# Design review: an antibody Fv against a nitrite reductase small subunit

The target is the small subunit of assimilatory nitrite reductase [NAD(P)H] from Pseudomonadota, possibly a single domain of it.

Target sequence: MTNKHFACKVEDVPTDAAKIVTVSNMPIGVFKLNDGFHALLNICPHKGAALCEGPVCGTTKETDSTEFVYDRAGEIVRCAWHGWEFDIRSGEFLVDPKVKTRRFDVSVEGSDIYVHM

Starting binder, heavy chain (H:) and light chain (L:): VH: DVQLQESGPSLVKPSQTLSLTCSVTGDSITLGLWSWIRKFPGNRLEYMGFVLDDEFANYNPSLKSRISITRDTSKNQYYLDLNSVTTEDTATYYCANFGLEYWGQGTLVTVSA VL: DIVLTQSPATLSVTPGNSVSLSCRASQSIGNKLHWYQQKSHESPRLLIKYASKLESGIPSRFSGSGSGTDFTLSINSVETEDFGMYFCQQSLLAIKTFGGGTKLEIK

Modelled complex:
């Protein structure tokens, strides 16, 4: 069963970066995306670095042409330690989705953001 | 106030599995990350790993093939299993929260034939 | 791995004098360095979090400083209950590491 825990205020979450909070003895990053707020455990599953403190970015993908395109701006967080890129909505490593950090459901009540765990 | 207490055998034979229990009172283990640490003779401390739940635990790479950390939320306990022990695993074992703010009192485990 | 090197290994001091203990990290860890005291037959006791933040209940004669790779624990006017082992610990990575310790003993 999950319970609602206060994380931070809506105004505390930066554009293009996570707000780092501690909830129930856990480091959590809260992100603002175009479809609302998302929360990930601030632990990279690779080496345990602070995943959510890395850059929020997009990722490069190959096209049918000989050019690469930058895609998914603002939807990816990159672990600063070894450059591993994770989907902010799912917590999954882009190269292998079986590798992931914990994702938490988020709700907003007025100006208050809650994580569910 | 959060309190942690280690329990388990004080003597284990080489090649066996060392199994310890941490009993937690004053907080629910369903919330947070919970750690095991050990102190070798000669005062060297080693962080062994932590558990969140069945799907998320991380272990010190020096131990990853031998170590498992699990929990039982109905008993508010979490566990250390260390496989294939040798005399080099003789140490005092501590449980603690993730931030290492609250520690158990420690239990000495000797690995000897 | 992030290696923490503590020096000196042993520090002898007369009570009433002040001391400083060093911890050096093999790479920058920002302020994610914490200090612990461990006396004989006791569990480690957290003294300082995040390089300089004194824990509740710890005497004000303890203080911490530093950032990046170079950190110092200072004890002003050492008291007899301060003798024991001191460890630094990094939390940049979730799999933490500890320094080798400094033994503080009576001169």
């Amino acid at each position: 069963m999950t319970n609602k825990h206060f994380a931070c205020k809506v105004e505390d979450v930066p554009t293009d970066a996570a707000k780092i909070v501690t909830v129930s003895n856990m480091p959590i990053g809260v992100f603002k995306l175009n479809d609302g707020f998302h929360a990930l455990l601030n632990i990279c599953p690779h080496k345990g670095a602070a995943l959510c403190e890395g850059p929020v970015c997009g990722t490069t993908k190959e096209t049918d042409s000989t050019e690469f395109v930058y895609d998914r701006a603002g939807e990816i967080v990159r672990c600063a330690w070894h450059g591993w890129e994770f989907d902010i909505r799912s917590g999954e490593f882009l190269v292998d989705p079986k590798v992931k950090t914990r994702r938490f459901d988020v709700s907003v009540e007025g100006s208050d953001i809650y994580v569910h765990m | 106030d959060v309190q942690l207490q280690e329990s388990g055998p004080s003597l284990v034979k080489p090649s066996q599995t060392l199994s310890l229990t941490c009993s937690v009172t004053g907080d629910s283990i369903t919330l947070g990350l919970w750690s095991w640490i050990r102190k070798f003779p000669g005062n060297r401390l080693e962080y062994m790993g932590f558990v969140l739940d069945d799907e998320f635990a991380n272990y010190n790479p020096s131990l990853k093939s031998r170590i498992s950390i699990t929990r039982d939320t109905s008993k508010n306990q979490y566990y250390l299993d260390l496989n294939s022990v040798t005399t080099e695993d003789t140490a005092t074992y501590y449980c603690a929260n993730f931030g290492l703010e609250y520690w158990g009192q420690g239990t000495l485990v000797t690995v000897s034939a | 791995d992030i290696v923490l090197t503590q020096s000196p290994a042993t520090l002898s001091v007369t009570p009433g004098n002040s001391v400083s203990l060093s911890c050096r990290a093999s790479q920058s860890i920002g302020n994610k360095l914490h200090w612990y005291q461990q006396k004989s037959h006791e569990s480690p006791r957290l003294l300082i979090k995040y390089a300089s933040k004194l824990e509740s209940g710890i005497p004000s004669r303890f203080s911490g400083s530093g950032s990046g790779t170079d950190f110092t624990l200072s004890i002003n006017s050492v008291e007899t209950e301060d003798f024991g082992m001191y460890f630094c610990q990094q939390s940049l990575l979730a799999i933490k590491t500890f320094g080798g310790g400094t033994k503080l003993e009576i001169k």

Every structure and outcome below is computed, not measured: the effect of each mutation is inferred from how confidently a structure prediction model places the interface. Residues are numbered sequentially along each chain, and those without an H: or L: prefix belong to the target.

## CDR-H2 against Leu41, Ile43 and Thr101

The first mutant combines H:F56R and H:N58G, both in CDR-H2. In the starting design, H:Phe56 packs against target Leu41 and Thr101, while H:Asn58 only grazes Ile43 and Pro45. Together, H:F56R and H:N58G are predicted to make binding much weaker, so the starting design remains the baseline. The model no longer places either new residue reliably. A likely reason is that arginine brings a charge to a spot where an aromatic ring had met leucine, though the pair doesn't show how much H:N58G contributes.

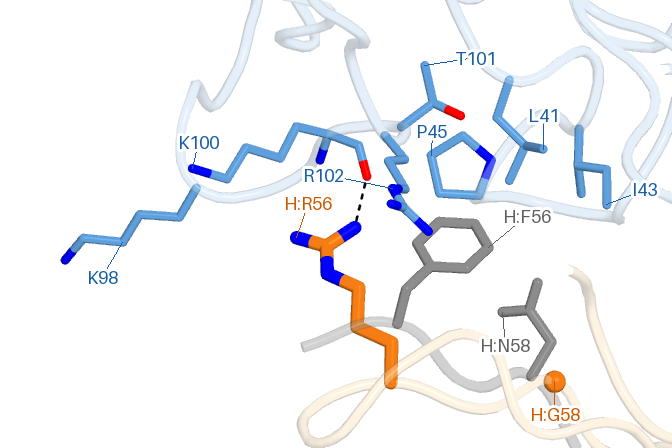
Close-up of H:F56R and H:N58G near target Leu41, Ile43, Pro45 and Thr101, with the old side chains in gray, the new ones in orange and the target's residues in blue. Only one of the repeated predictions is pictured each time, with dashes for its possible hydrogen bonds; the text goes by what most predictions agree on, which may be fewer bonds.

The next mutant carries H:F50R and H:F56A. H:Phe50 packs on target Ile43, and H:Phe56 again covers Leu41 and Thr101. Predicted binding verdict, H:F50R with H:F56A in the binder: much worsened. The baseline stands. Neither residue settles into a dependable position. The mutant loses two aromatic side chains at once and gains a charge near isoleucine, which probably costs greasy contact, but the two effects can't be separated.

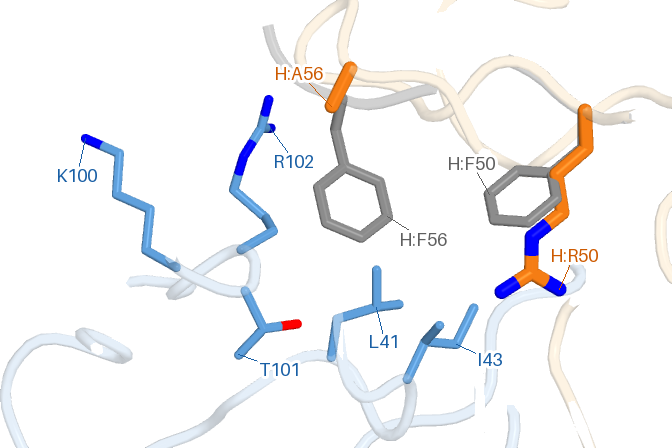
H:F50R and H:F56A laid onto the earlier design's pose, near target Leu41, Ile43 and Thr101.

## CDR-H1 at Ser24 and CDR-L3 at Ala49

Here H:L31V, in CDR-H1, is paired with L:L93M, in CDR-L3. H:Leu31 packs on target His5, Ser24 and Met117; L:Leu93 packs on Ala49 and Trp81. The double mutant yields a binder that, compared to the baseline, is predicted to grip the target more firmly, and it becomes the new baseline. H:Val31 keeps Ser24 and Met117 but drops His5, while L:Met93 touches Lys47 and Ala49. Elsewhere, H:Gly99 and H:Glu101 gain hydrogen bonds to Asn25, while L:Ile2 loses its packing on Trp81. Methionine's long, flexible side chain may help it reach Lys47, but the gain belongs to the pair.

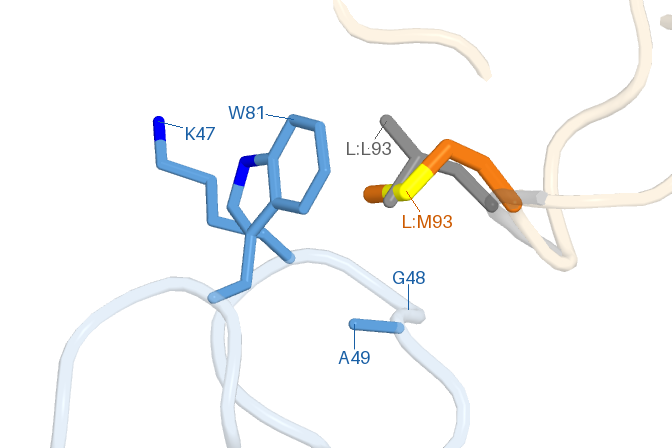
Close-up of L:L93M near target Lys47, Gly48, Ala49 and Trp81.

## CDR-H3 at Pro27 and Asn25, with its neighbors

The next mutant joins H:N58F in CDR-H2 to H:F98I in CDR-H3. H:Asn58 still makes only slight contact with target Ile43 and Pro45, whereas H:Phe98 packs on Pro27 and Ile43. Predicted outcome of H:N58F plus H:F98I: the complex with the target is destabilized, and the baseline is kept. H:Phe58 does gain packing on Pro45, Lys47 and Gly48. H:Ile98, however, now packs on Asn25 instead, and both the H:Gly99 hydrogen bond to Asn25 and the salt bridge from L:Lys32 to Glu53 disappear. Isoleucine is smaller than phenylalanine and has no ring, which may explain the lost contacts at position 98.

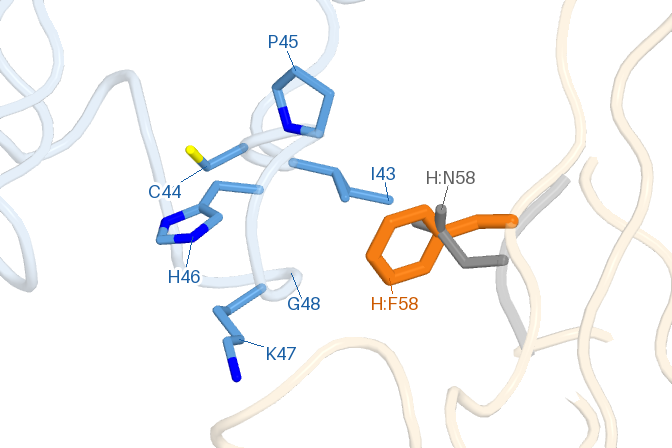
Close-up of H:N58F near target Ile43, Pro45, Lys47 and Gly48.

H:V31I and H:N97Q come next. H:Val31 packs on target Ser24 and Met117, and H:Asn97, in CDR-H3, packs on Asn25. The pair is predicted to make binding no different, so the baseline does not change. H:Ile31 keeps Met117 but not Ser24. H:Gln97 stays on Asn25 and adds a hydrogen bond to it, while H:Glu101 loses its own. Glutamine keeps asparagine's amide group, which may be why this swap is tolerated.

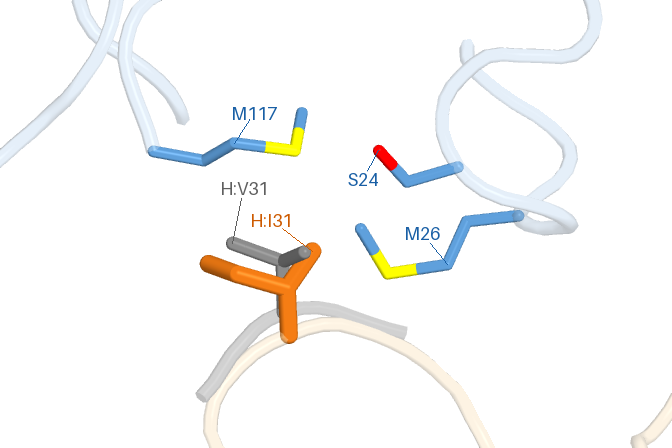
Close-up of H:V31I near target Ser24, Met26 and Met117.

## CDR-H1 and CDR-H2 between Ser24 and Arg102

This mutant has H:G32H in CDR-H1 and H:L52D in CDR-H2. H:Gly32 lies lightly against target Ser24 and Met26, and H:Leu52 packs on Arg102. Predicted binding verdict, H:G32H with H:L52D in the binder: much worsened. The baseline stays. Neither new residue is placed with confidence. An acid near arginine looks attractive on paper, but H:Asp53 already forms a salt bridge with Arg102, and the swap gives up leucine's greasy surface. The bulk of histidine in place of glycine may matter as much.

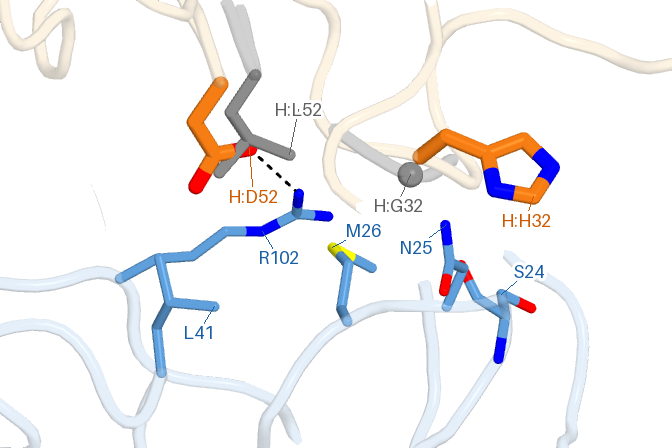
Close-up of H:G32H and H:L52D near target Ser24, Met26, Leu41 and Arg102.

H:F50T is a single mutation at the residue that packs on target Ile43. It yields a binder that, compared to the baseline, is predicted to grip the target less firmly, and it is not carried forward. H:Thr50 makes no lasting contact with the target. Around it, H:Leu33 and H:Leu52 shift onto Leu41, while the salt bridge from H:Asp53 to Arg102 is lost, along with H:Phe56's packing on Leu41. Threonine is smaller and more polar than phenylalanine, so it probably cannot fill the same space against isoleucine.

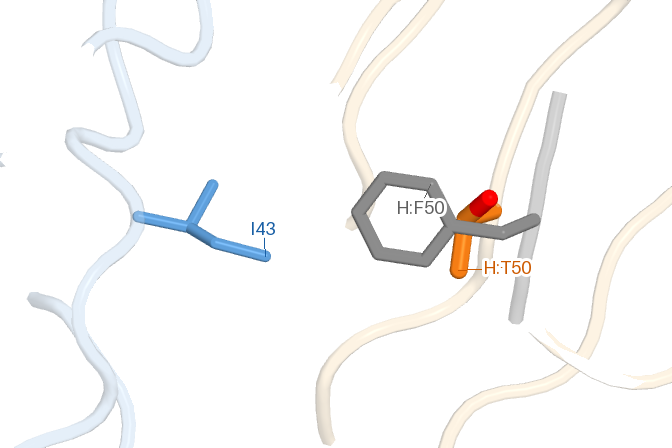
Close-up of H:F50T near target Ile43.

## CDR-L3 at Trp81 and CDR-H1 at Met26

L:L92Y changes a CDR-L3 residue that packs on target Trp81. Predicted outcome of L:L92Y: the complex with the target is left essentially unchanged, and the baseline is retained. L:Tyr92 packs on the same tryptophan. An aromatic ring is a natural partner for Trp81, which may be why it can stand in for leucine.

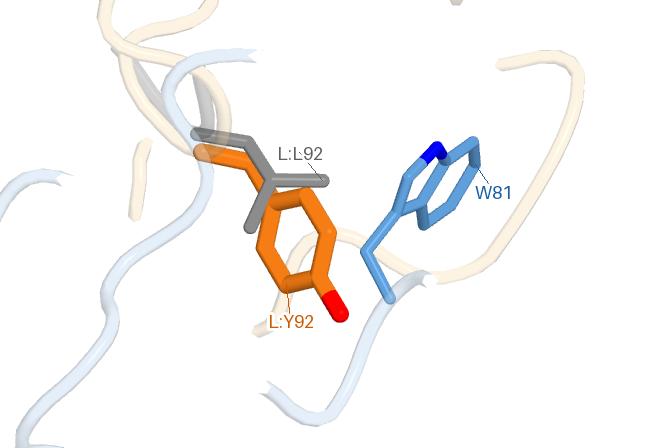
Close-up of L:L92Y near target Trp81.

H:G32A and H:L33I are neighbors in CDR-H1. H:Gly32 grazes target Ser24 and Met26, and H:Leu33 packs on Met26. The pair is predicted to make binding weaker, leaving the baseline in place. Both new residues keep the contacts of the old ones, and the only listed loss is the hydrogen bond from H:Glu101 to Asn25. The contacts alone don't account for the result.

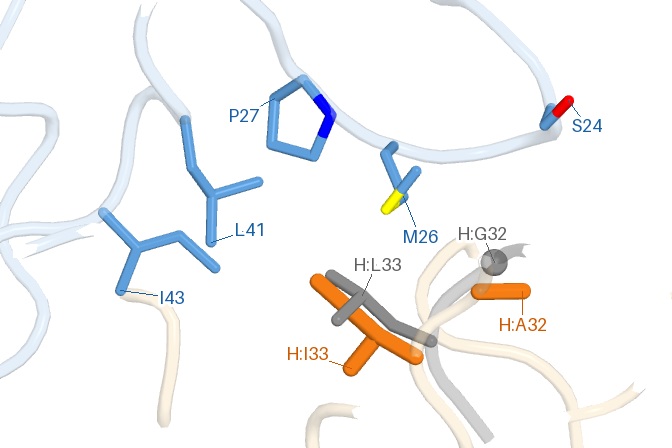
Close-up of H:G32A and H:L33I near target Ser24, Met26, Leu41 and Ile43.

H:L33V tests the same CDR-H1 leucine alone, again starting from its packing on target Met26. Predicted binding verdict, H:L33V in the binder: worsened. The baseline holds. H:Val33 hydrogen-bonds to Asn25 through its backbone but no longer packs on Met26, and H:Gly99 and H:Glu101 lose their hydrogen bonds to Asn25. Valine is shorter than leucine, which likely explains the lost methionine contact, even though H:Leu52 moves onto Met26.

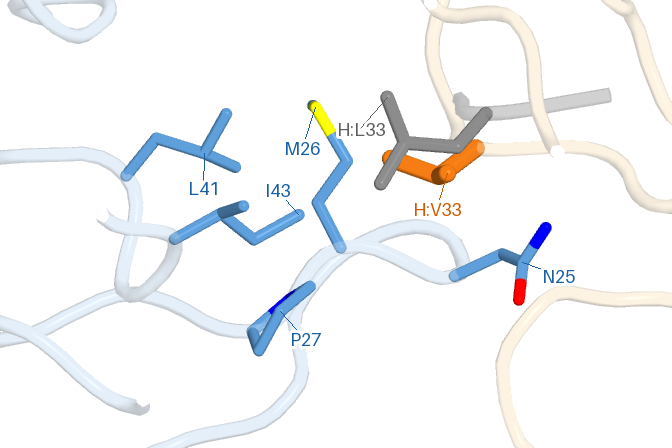
Close-up of H:L33V near target Asn25, Met26, Pro27 and Leu41.

## CDR-H2 at Pro45 and CDR-H3 at Asn25

H:N58M and H:G99L are made together. H:Asn58 has only slight contact with target Ile43 and Pro45, and H:Gly99 offers a backbone hydrogen bond to Asn25. The mutant yields a binder that, compared to the baseline, is predicted to grip the target more firmly, and it becomes the new baseline. H:Met58 packs on Pro45, Lys47 and Gly48; H:Leu99 keeps the backbone hydrogen bond and adds packing on Asn25. Both mutations add nonpolar surface where little was in use, a plausible source of the gain, though its split between them is unknown.

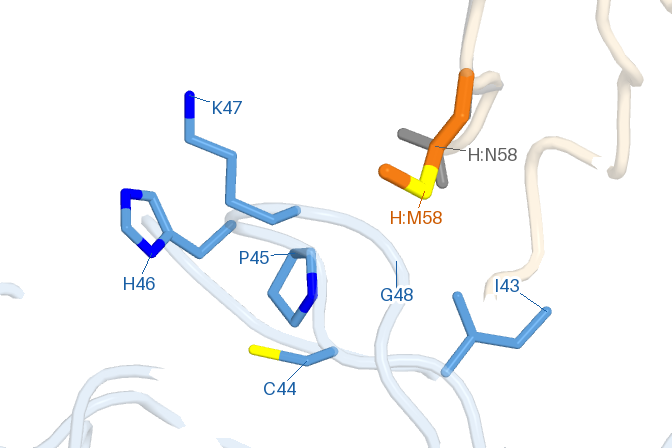
Close-up of H:N58M near target Ile43, Pro45, Lys47 and Gly48.

## CDR-H1 at Ser24 and CDR-L3 at Trp81

H:G32M replaces the CDR-H1 glycine that rests lightly on target Ser24 and Met26. Predicted outcome of H:G32M: the complex with the target is strongly destabilized, so the baseline remains. H:Met32 actually packs on Ser24 and Asn25, so contacts alone do not explain the loss. One inference is that a long side chain is too bulky for a place occupied by glycine.

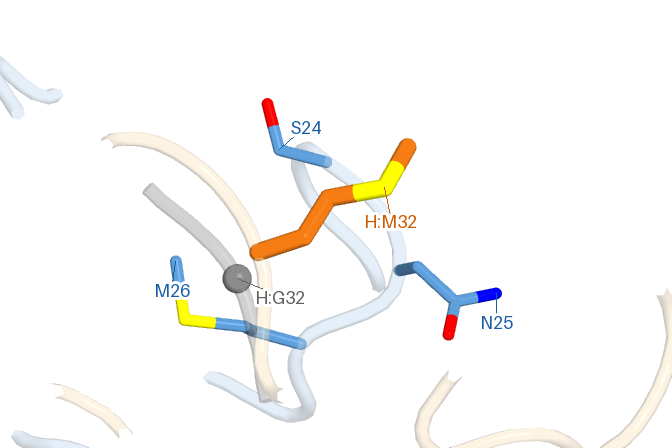
Close-up of H:G32M near target Ser24, Asn25 and Met26.

L:L92A trims the CDR-L3 leucine that packs on target Trp81. The mutation is predicted to make binding stronger, and this mutant becomes the baseline. L:Ala92 only skims Gly48, Ala49, Ala50 and Trp81, while L:Ile2 now packs on Trp81. The smaller alanine may leave room for that isoleucine, which would offset the lost leucine contact. H:Phe98 loses a backbone hydrogen bond to Asn25.

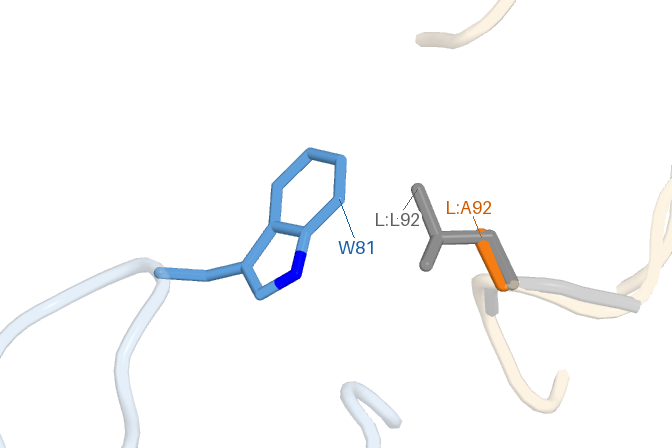
Close-up of L:L92A near target Trp81.

## The hydrophobic contacts at Met26, Leu41 and Ile43

H:L33I returns, now with H:F56S. H:Leu33 packs on target Met26 and hydrogen-bonds to Asn25 through its backbone; H:Phe56 packs on Leu41. Predicted binding verdict, H:L33I with H:F56S in the binder: worsened. The baseline is kept. H:Ile33 still packs on Met26 but loses the hydrogen bond, and H:Ser56 has no steady contact. H:Leu52 also leaves Arg102. Serine is small and polar, a poor substitute for a ring against leucine, though the loss belongs to the pair.

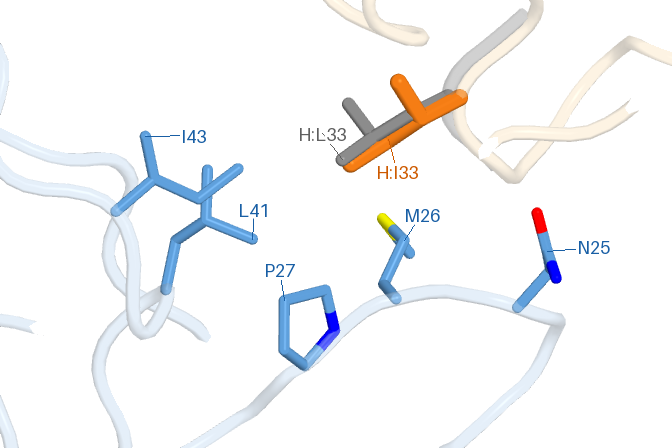
Close-up of H:L33I near target Asn25, Met26, Pro27 and Leu41.

H:F98L, in CDR-H3, is combined with L:M93I, in CDR-L3. H:Phe98 packs on target Pro27 and Ile43, and L:Met93 on Lys47, Gly48, Ala49 and Trp81. The mutant yields a binder that, compared to the baseline, is predicted to grip the target much less firmly, and the baseline stands. H:Leu98 keeps Pro27 but loses Ile43; L:Ile93 loses only Lys47. Both side chains are shorter than those they replace, which may explain the lost reach, but not which one matters more.

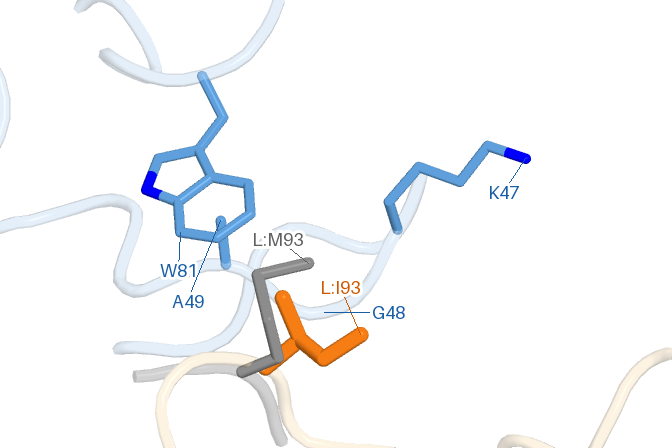
Close-up of L:M93I near target Lys47, Gly48, Ala49 and Trp81.

## The resulting binder

The best design carries H:L31V, H:N58M, H:G99L, L:L92A and L:L93M. It is predicted to bind far better than the starting design, with a confidently modelled interface.

Final binder, heavy chain then light chain: VH: DVQLQESGPSLVKPSQTLSLTCSVTGDSITVGLWSWIRKFPGNRLEYMGFVLDDEFAMYNPSLKSRISITRDTSKNQYYLDLNSVTTEDTATYYCANFLLEYWGQGTLVTVSA VL: DIVLTQSPATLSVTPGNSVSLSCRASQSIGNKLHWYQQKSHESPRLLIKYASKLESGIPSRFSGSGSGTDFTLSINSVETEDFGMYFCQQSAMAIKTFGGGTKLEIK

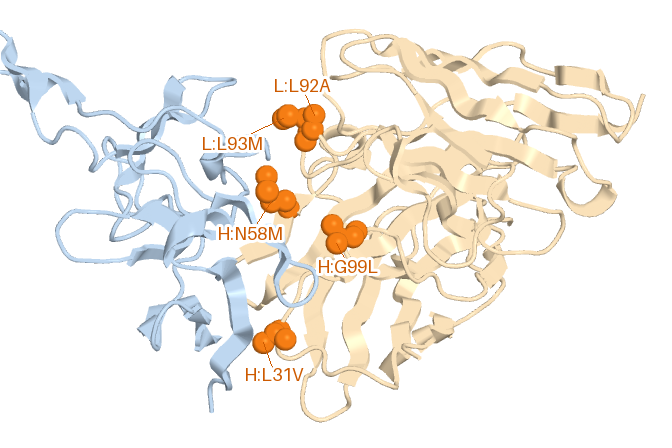
The whole final complex, with the target in pale blue, the binder in pale orange and the side chains that differ from the start as orange spheres.

## What this target wants from a binder

The predictions favor a greasy heavy-chain center. H:Phe50 should stay aromatic against Ile43: threonine alone weakens the predicted binding, and arginine fails in a pair. H:Phe56 on Leu41 and H:Phe98 on Pro27 and Ile43 also look worth keeping, though their replacements were only tried alongside other mutations. H:Leu33 is best left as leucine, since valine alone is unfavorable and isoleucine does poorly in both of its pairs.

H:Gly32 should stay small. Methionine alone is strongly unfavorable there despite new contacts, and even alanine appears in a losing pair. H:31 accepts valine or isoleucine.

At the edges, nonpolar reach seems useful: methionine at H:58 over Pro45, Lys47 and Gly48, leucine at H:99 beside Asn25, and methionine at L:93 along Lys47 to Trp81. Each arrived in a pair, so its own share is uncertain. L:92 can be small, with alanine favored and tyrosine neutral, while L:Ile2 covers Trp81.

For charge, the model pairs H:Asp53 with Arg102 and L:Lys32 with Glu53. Neither residue was mutated, so keeping them is a sensible default rather than a tested rule. What the predictions advise against is placing arginine among the CDR-H2 aromatics, or bulk at H:Gly32.